The target is a cation transporter from Desulfovibrio, and the sequence used here may represent a single domain of it. The binder is a nanobody (VHH) of 124 residues.

Target sequence: MKALHLLKYVRSFVDGRVRIRHPALHDASVAALAEARMKTIAGVASVECNPVSGSVLITYDSKIIPKDRLFAIGEAWAVYLDKVKTGKAADVPEF

Starting nanobody: EVQLVESGGGVVQPGGSLRLSCAASGFTISDYPLYWYRQAAGIERELIASIIAENYTPYVDSVKGRFTISRDNSENTMYLQMNSLRAEDTGLYYCAANVDDGYDDEGGDFLDYWGQGTLVTVSS

Predicted starting complex, target first:
Amino acid sequence: MKALHLLKYVRSFVDGRVRIRHPALHDASVAALAEARMKTIAGVASVECNPVSGSVLITYDSKIIPKDRLFAIGEAWAVYLDKVKTGKAADVPEF
Amino acid sequence: EVQLVESGGGVVQPGGSLRLSCAASGFTISDYPLYWYRQAAGIERELIASIIAENYTPYVDSVKGRFTISRDNSENTMYLQMNSLRAEDTGLYYCAANVDDGYDDEGGDFLDYWGQGTLVTVSS
Repeated sequence: MKALHLLKYVRSFVDGRVRIRHPALHDASVAALAEARMKTIAGVASVECNPVSGSVLITYDSKIIPKDRLFAIGEAWAVYLDKVKTGKAADVPEF
Repeated sequence: EVQLVESGGGVVQPGGSLRLSCAASGFTISDYPLYWYRQAAGIERELIASIIAENYTPYVDSVKGRFTISRDNSENTMYLQMNSLRAEDTGLYYCAANVDDGYDDEGGDFLDYWGQGTLVTVSS
């Protein structure tokens, strides 16, 4: 699966660090949920959301989680966040 | 002012090649992720290729191995090299960028910019 919904929200990417910006992340409760769930993923070292900017900075160990797997997880989150932004019912992604 | 202008579209036989260009002004292309989209008649616009980072240029499966996205920072221009073209590649091709409007993470908006599109027709 390609990260087709996620890619347009990527602000920056280098090995071990990715920054995403999404309008739904301006909601502090949405940001807190995403932060809490992403922190549980093996290989993710830190997750730092900023609801003021609607951004999240994720650091990870590419020896534990390949970037393709991280981006697949991010794609599920991007789909969820798109639904939240439009007020649609959405299931929180599970990994 | 941010502008994106596509060029290089045209009519080509199946199996042929085209190189699309996306000339940017008003921002430095090396600072931002860049995208190519296409839109066939009656279908929603789809992302087909992107430069997320120098070492991460993902493609949709239908073009992987046939299309190559690249950029020339000295010309402030992005390219899409399209090889082994097929009839289903026919469509209007757009370049796009998400350019920061000058604010940082503390409240800046992410602005979407699009070119006008360049038409690619693959026809026998």

The site on the target spans the N-terminal loop, helical residues including Leu7, Lys8, Lys67 and Phe71, and strands bearing Arg11, Phe13, Arg17, Arg19 and Arg21. It thus mixes hydrophobic side chains with abundant positive charge. Residues are numbered sequentially along each chain, without an antibody numbering scheme.

All structures and effects on binding described here are computed, and none has been checked by experiment. The starting nanobody has no reliably modeled position on the target.

## Mutant 1: P33W

P33W, in the binder's CDR1, ranks worse than the starting design. A compact proline gives way to a large indole, but neither complex is modeled reliably enough for contacts to explain the result.

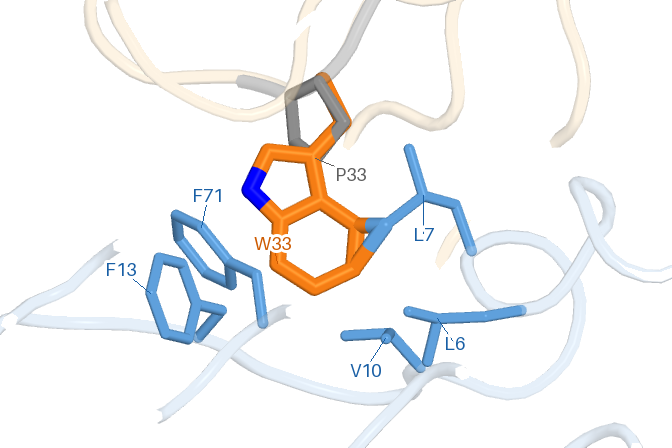
P33W near target Leu7, Val10 and Phe13, with the old binder laid onto the new pose (old side chain gray, new orange, target residues blue). Here and below, any dashes link polar atoms that lie close in one sampled model; the description keeps to bonds found in a majority of the models.

## Mutant 2: N98Q/F110W

The CDR3 pair N98Q/F110W is computed to be unfavorable. Both substitutions enlarge a side chain while keeping its amide or aromatic character. The binder's placement stays uncertain, so the cause is unknown.

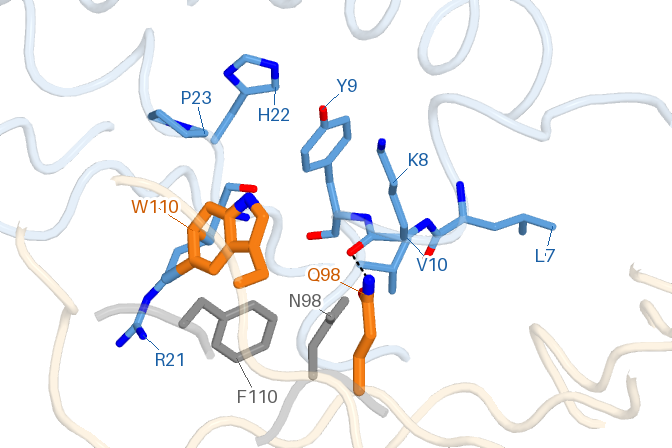
N98Q/F110W with target Lys8, Tyr9 and Arg21.

## Mutant 3: I52P/F110L

With I52P/F110L, predicted affinity decreases. Proline restricts the CDR2 backbone and leucine removes an aromatic ring from CDR3, but there are no dependable contacts to interpret. The starting design is retained.

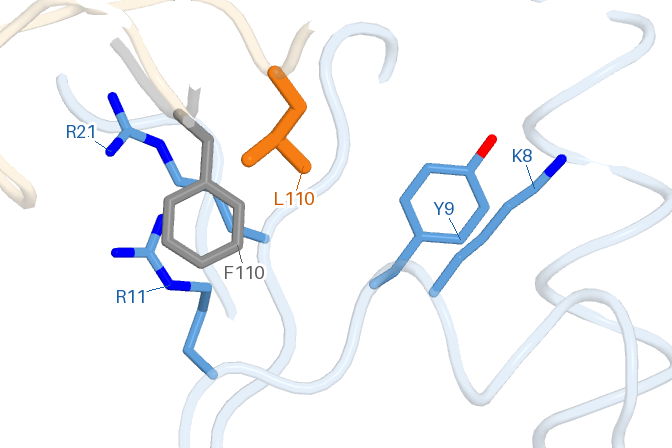
F110L with target Lys8, Tyr9, Arg11 and Arg21.

## Mutant 4: Y56F

Y56F, in CDR2, is predicted to be advantageous and gives the best design so far. The binder now adopts a credible pose, with Phe56 lying against target Phe13, Lys67 and Phe71. Only a hydroxyl has been removed, which suggests that these rings and the hydrocarbon stem of the lysine prefer a wholly nonpolar partner.

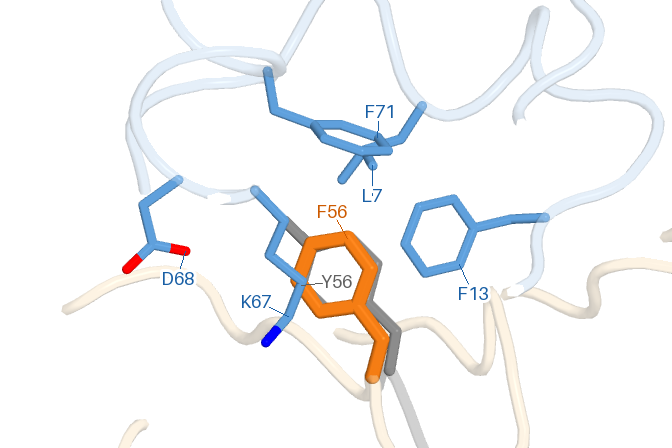
Y56F with target Phe13, Lys67 and Phe71.

## Mutant 5: N98R

N98R ranks worse than the Y56F design. Asn98 in CDR3 only grazes target Arg11, and with arginine the pose becomes uncertain. Added positive charge may be unwelcome beside this basic surface.

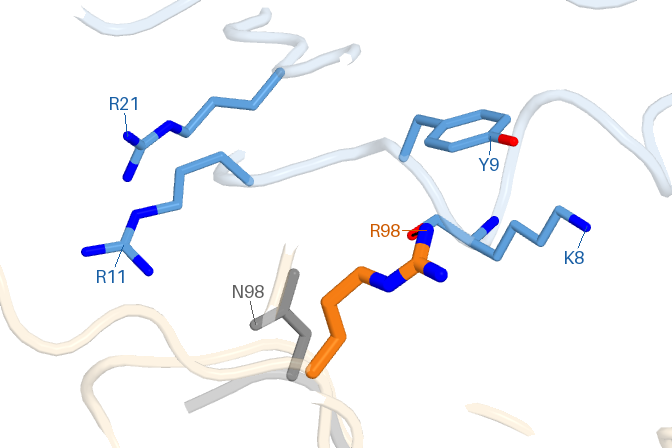
N98R with target Lys8, Tyr9, Arg11 and Arg21.

## Mutant 6: Y35R

Y35R is predicted to be severely damaging. Tyr35 in CDR1 rests against target Leu7 and Lys8 and hydrogen bonds to the Leu7 backbone, whereas the mutant cannot be placed reliably. A flexible cation is probably a poor replacement for a ring that both packs and positions a hydroxyl, particularly next to a lysine.

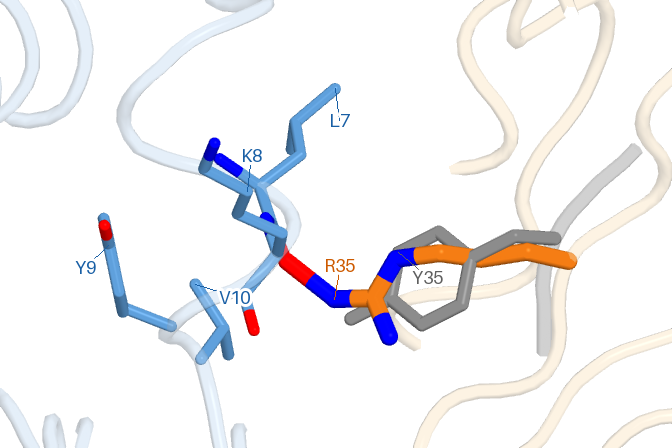
Y35R with target Leu7, Lys8, Tyr9 and Val10.

## Mutant 7: F56Q

Predicted affinity decreases sharply with F56Q. The ring that met target Phe13, Lys67 and Phe71 becomes a polar amide, and no well-defined complex remains. This is consistent with a preference for nonpolar packing here.

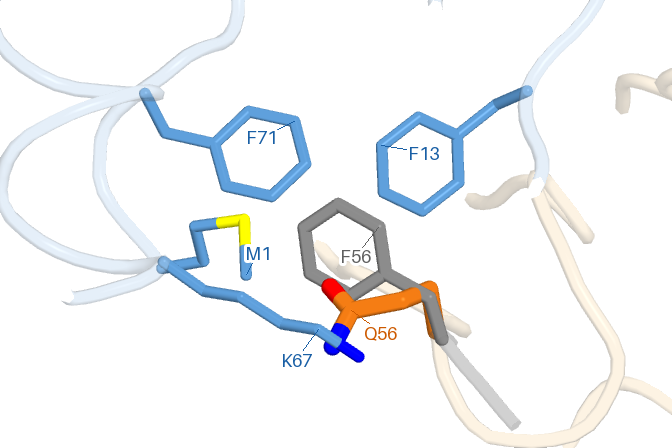
F56Q with target Phe13, Lys67 and Phe71.

## Mutant 8: I52W/D100E

I52W/D100E ranks far worse. Beforehand, binder Ile52 contacts target Leu7, Val10 and Phe13, and binder Asp100 forms a salt bridge with target Arg21; afterward, the pose is unreliable. Tryptophan may crowd the hydrophobic patch, or glutamate may misplace the charge, but the two effects cannot be separated.

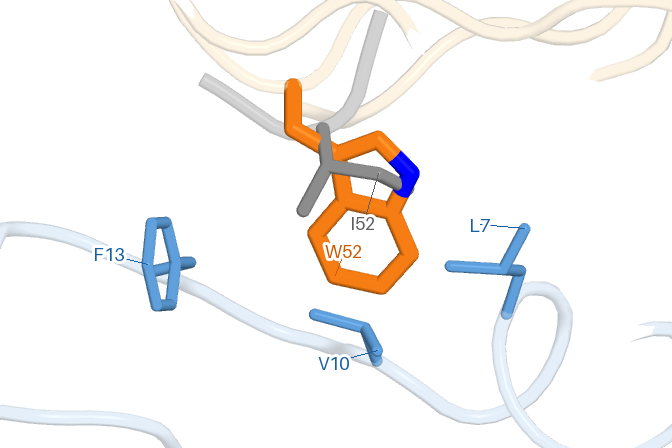
I52W laid onto the earlier design's pose, with target Leu7, Val10 and Phe13.

## Mutant 9: P33F/I52L

P33F/I52L is predicted to stabilize the complex, and both substitutions join Y56F in the best design so far. Where Pro33 touched only target Arg11, Phe33 lies along Val10, Arg11, Ser12 and Phe13. Leu52 keeps only target Leu7 of the isoleucine's partners.

The pose also shifts. In the binder's framework, Leu47 now meets target Leu4, Val60 meets target Lys2, and Asp61 forms a backbone hydrogen bond with target Met1, while the Asp100 salt bridge to target Arg21 is lost. Broader packing plausibly outweighs that loss, although neither substitution can be credited alone.

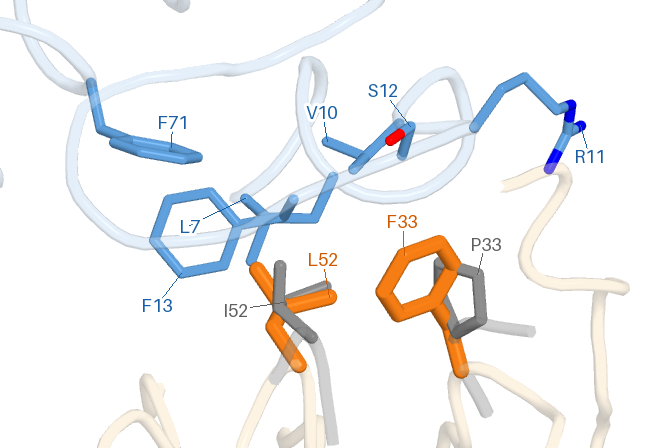
P33F/I52L with target Leu7, Val10, Arg11, Ser12 and Phe13.

## Mutant 10: F56L

F56L is computed to be strongly unfavorable. Leucine is nonpolar, yet the pose becomes doubtful once the ring facing target Phe13, Lys67 and Phe71 is gone. Hydrophobicity alone appears insufficient, and the size or flat face of phenylalanine probably matters too.

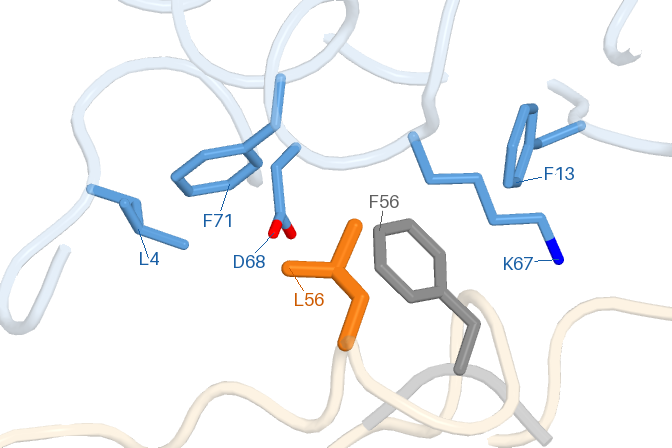
F56L with target Phe13, Lys67, Asp68 and Phe71.

## Mutant 11: F33I/D105E

F33I/D105E is predicted to destabilize the complex. Ile33 retains target Val10 and Arg11 but no longer reaches Ser12 or Phe13. In CDR3, Asp105 had packed against target Arg19, paired with Arg21 and hydrogen bonded to Asn50, Ser53 and Ser55; the longer Glu105 merely brushes target Val52.

Binder Val60 also leaves target Lys2, and the backbones of binder Asp101 and Gly102 lose hydrogen bonds to target Arg11 and Ser12, respectively. Both substituted positions give up contacts, so either could be responsible.

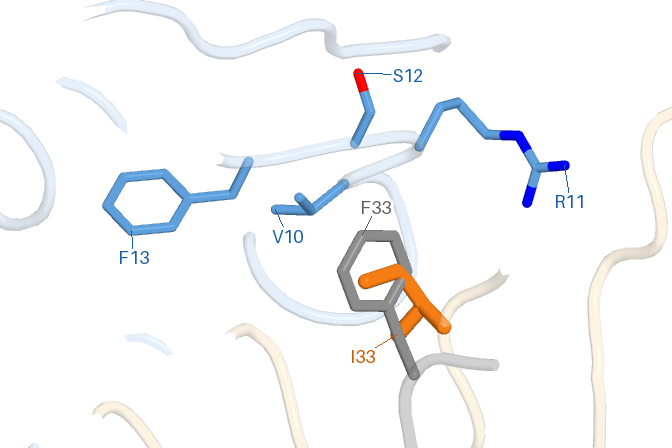
F33I with target Val10, Arg11, Ser12 and Phe13.

## Mutant 12: G108N

G108N ranks far below the best design so far. The backbone of Gly108 in CDR3 hydrogen bonds to target Arg21, and the mutant has no trustworthy pose. Glycine permits backbone angles that are costly for most residues, and the loop may depend on that freedom.

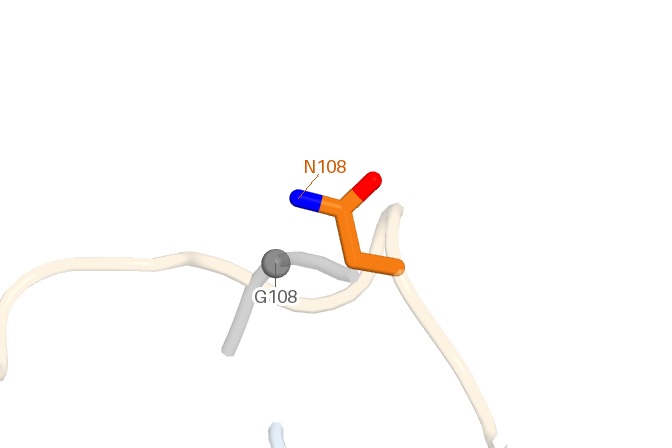
G108N laid onto the earlier design's pose, with no target residue close enough to draw.

## Mutant 13: F33W

F33W causes a large decrease in predicted affinity. Phe33 fits along target Val10 to Phe13, but with tryptophan the binder's position is unresolved. Tryptophan has now fared poorly here in two backgrounds, suggesting that its double ring is too bulky.

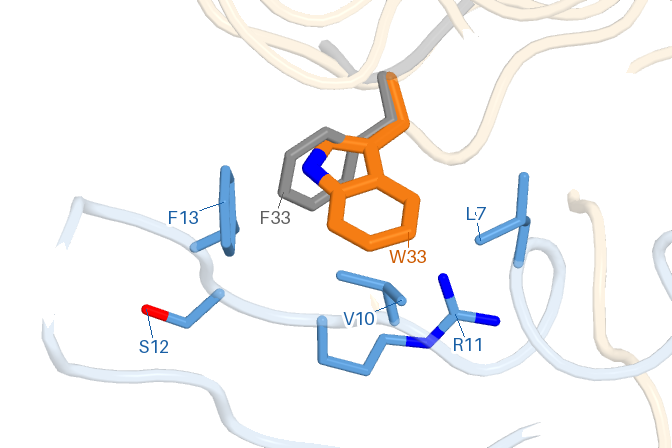
F33W laid onto the earlier design's pose, with target Val10, Arg11, Ser12 and Phe13.

## Mutant 14: P58E

P58E is predicted to be highly damaging. Pro58 in CDR2 sits against target Leu7, and its replacement leaves the complex poorly defined. Glutamate may suffer from bringing a charge to a nonpolar contact, from loosening the backbone, or both.

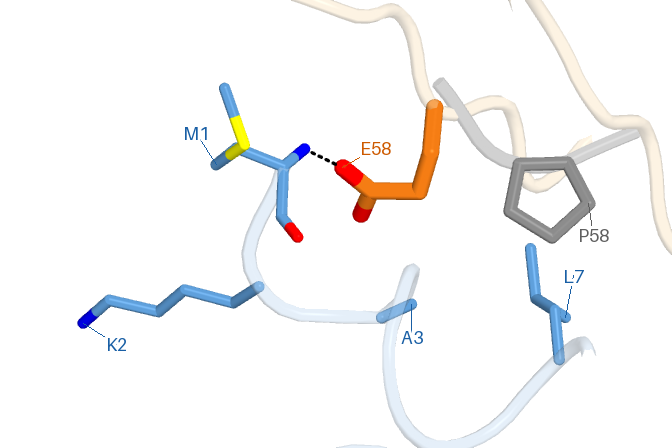
P58E with target Met1, Lys2, Ala3 and Leu7.

## Mutant 15: F56I/V99K

F56I/V99K ranks far worse. It removes the ring contacting target Phe13, Lys67 and Phe71 and adds a cation where binder Val99 lightly touched target Arg11. No reliable pose results. The earlier substitutions of Phe56 suggest that losing the ring could suffice, though the lysine may contribute.

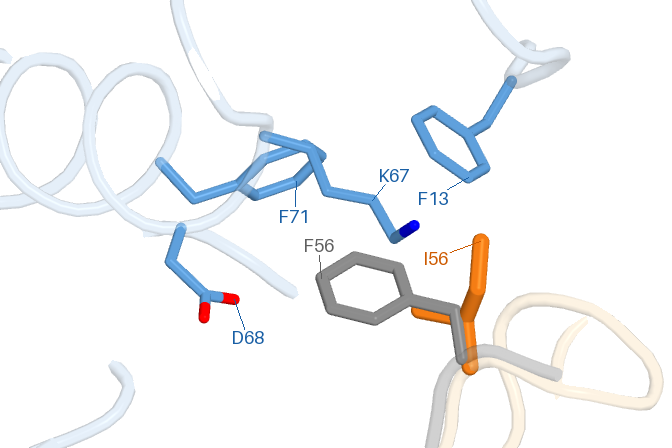
F56I laid onto the earlier design's pose, with target Phe13, Lys67 and Phe71.

## Mutant 16: D101E

With D101E, predicted affinity increases greatly, and this CDR3 substitution is carried forward. Like the aspartate, Glu101 packs against target Arg11, shares a backbone hydrogen bond with it and forms a salt bridge with target Arg21. Elsewhere, binder Leu52 loses contact with target Leu7. These contacts do not explain the gain, although the extra methylene might allow the same interactions with less strain.

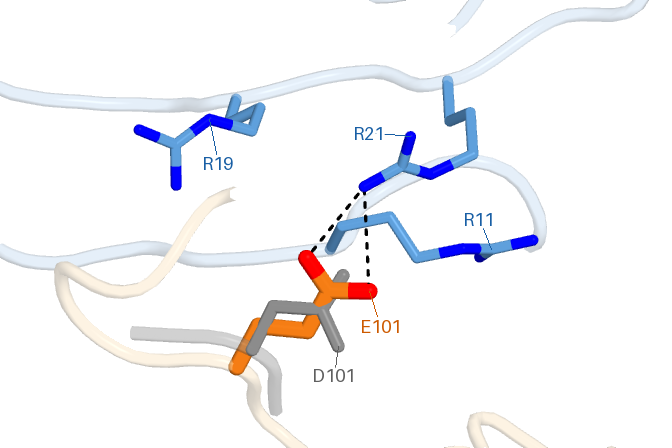
D101E with target Arg11, Arg19 and Arg21.

## Mutant 17: Y35R/G102Y

Relative to the design carrying D101E, Y35R/G102Y is computed to be very unfavorable. Tyr35 had engaged target Leu7 and Lys8, and the Gly102 backbone had hydrogen bonded to target Ser12 and Arg19. The mutant's placement is uncertain. Y35R was already predicted to be damaging alone, so this pair reveals little about position 102.

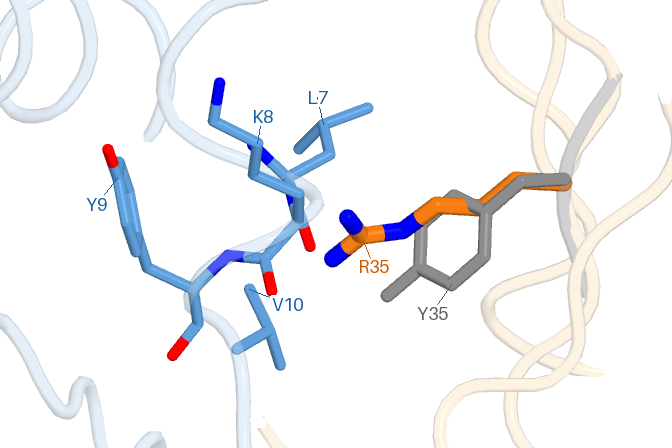
Y35R laid onto the earlier design's pose, with target Leu7, Lys8, Tyr9 and Val10.

## Mutant 18: G102Y

G102Y alone is predicted to destabilize the complex greatly. The backbone hydrogen bonds to target Ser12 and Arg19 disappear, and Tyr102 makes only glancing contact with Ser12 and Arg17. Binder Tyr103 also loses its packing against target Arg17. A bulky side chain probably keeps this part of CDR3 from approaching the strands closely.

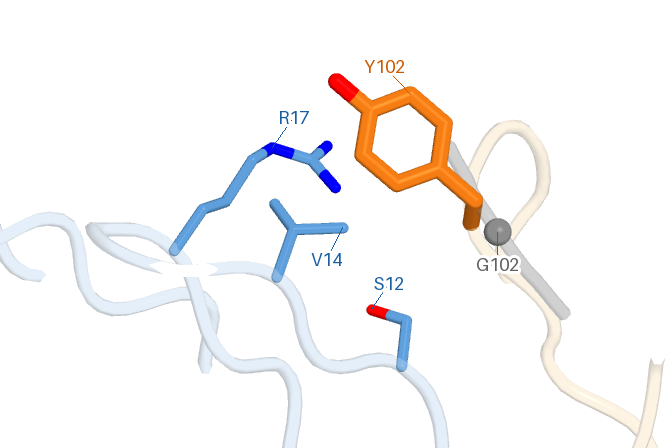
G102Y with target Ser12, Val14 and Arg17.

## The final design

The best design overall is mutant 16, which carries P33F/I52L/Y56F/D101E. It ranks far better than the starting nanobody, and its interface is predicted with moderate confidence.

Final nanobody: EVQLVESGGGVVQPGGSLRLSCAASGFTISDYFLYWYRQAAGIERELIASILAENFTPYVDSVKGRFTISRDNSENTMYLQMNSLRAEDTGLYYCAANVDEGYDDEGGDFLDYWGQGTLVTVSS

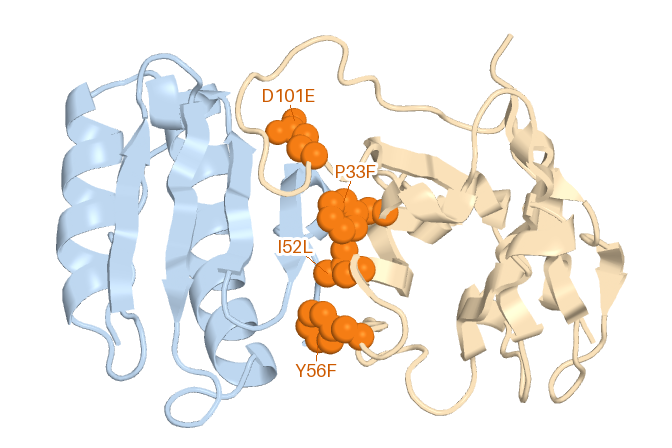
The final complex, with the target pale blue, the binder pale orange and side chains that differ from the start as orange spheres.

## What the target wants from a binder

Against the target's hydrophobic surface, the predictions favor aromatic residues of particular size and polarity. Binder Phe56 meets Phe13, Lys67 and Phe71, binder Phe33 covers Val10 to Phe13, and binder Tyr35 combines packing with a hydrogen bond to the Leu7 backbone. Smaller nonpolar residues surround them: in the final model, binder Leu52 touches Phe71, binder Pro58 touches Leu7, and framework Leu47 and Val60 reach the target's N-terminal segment.

Against the arginine-rich strands, the predictions favor an acidic CDR3 that can approach closely. Glutamate is preferred to aspartate at binder position 101, Asp105 pairs with target Arg19 and Arg21 in the final model, and glycines at 102 and 108 are best retained.

The predictions argue against replacing the binder's Phe56 with a polar or aliphatic residue, placing tryptophan at 33 or glutamate at 58, and introducing arginine at 35 or 98, beside the target's own positive charges.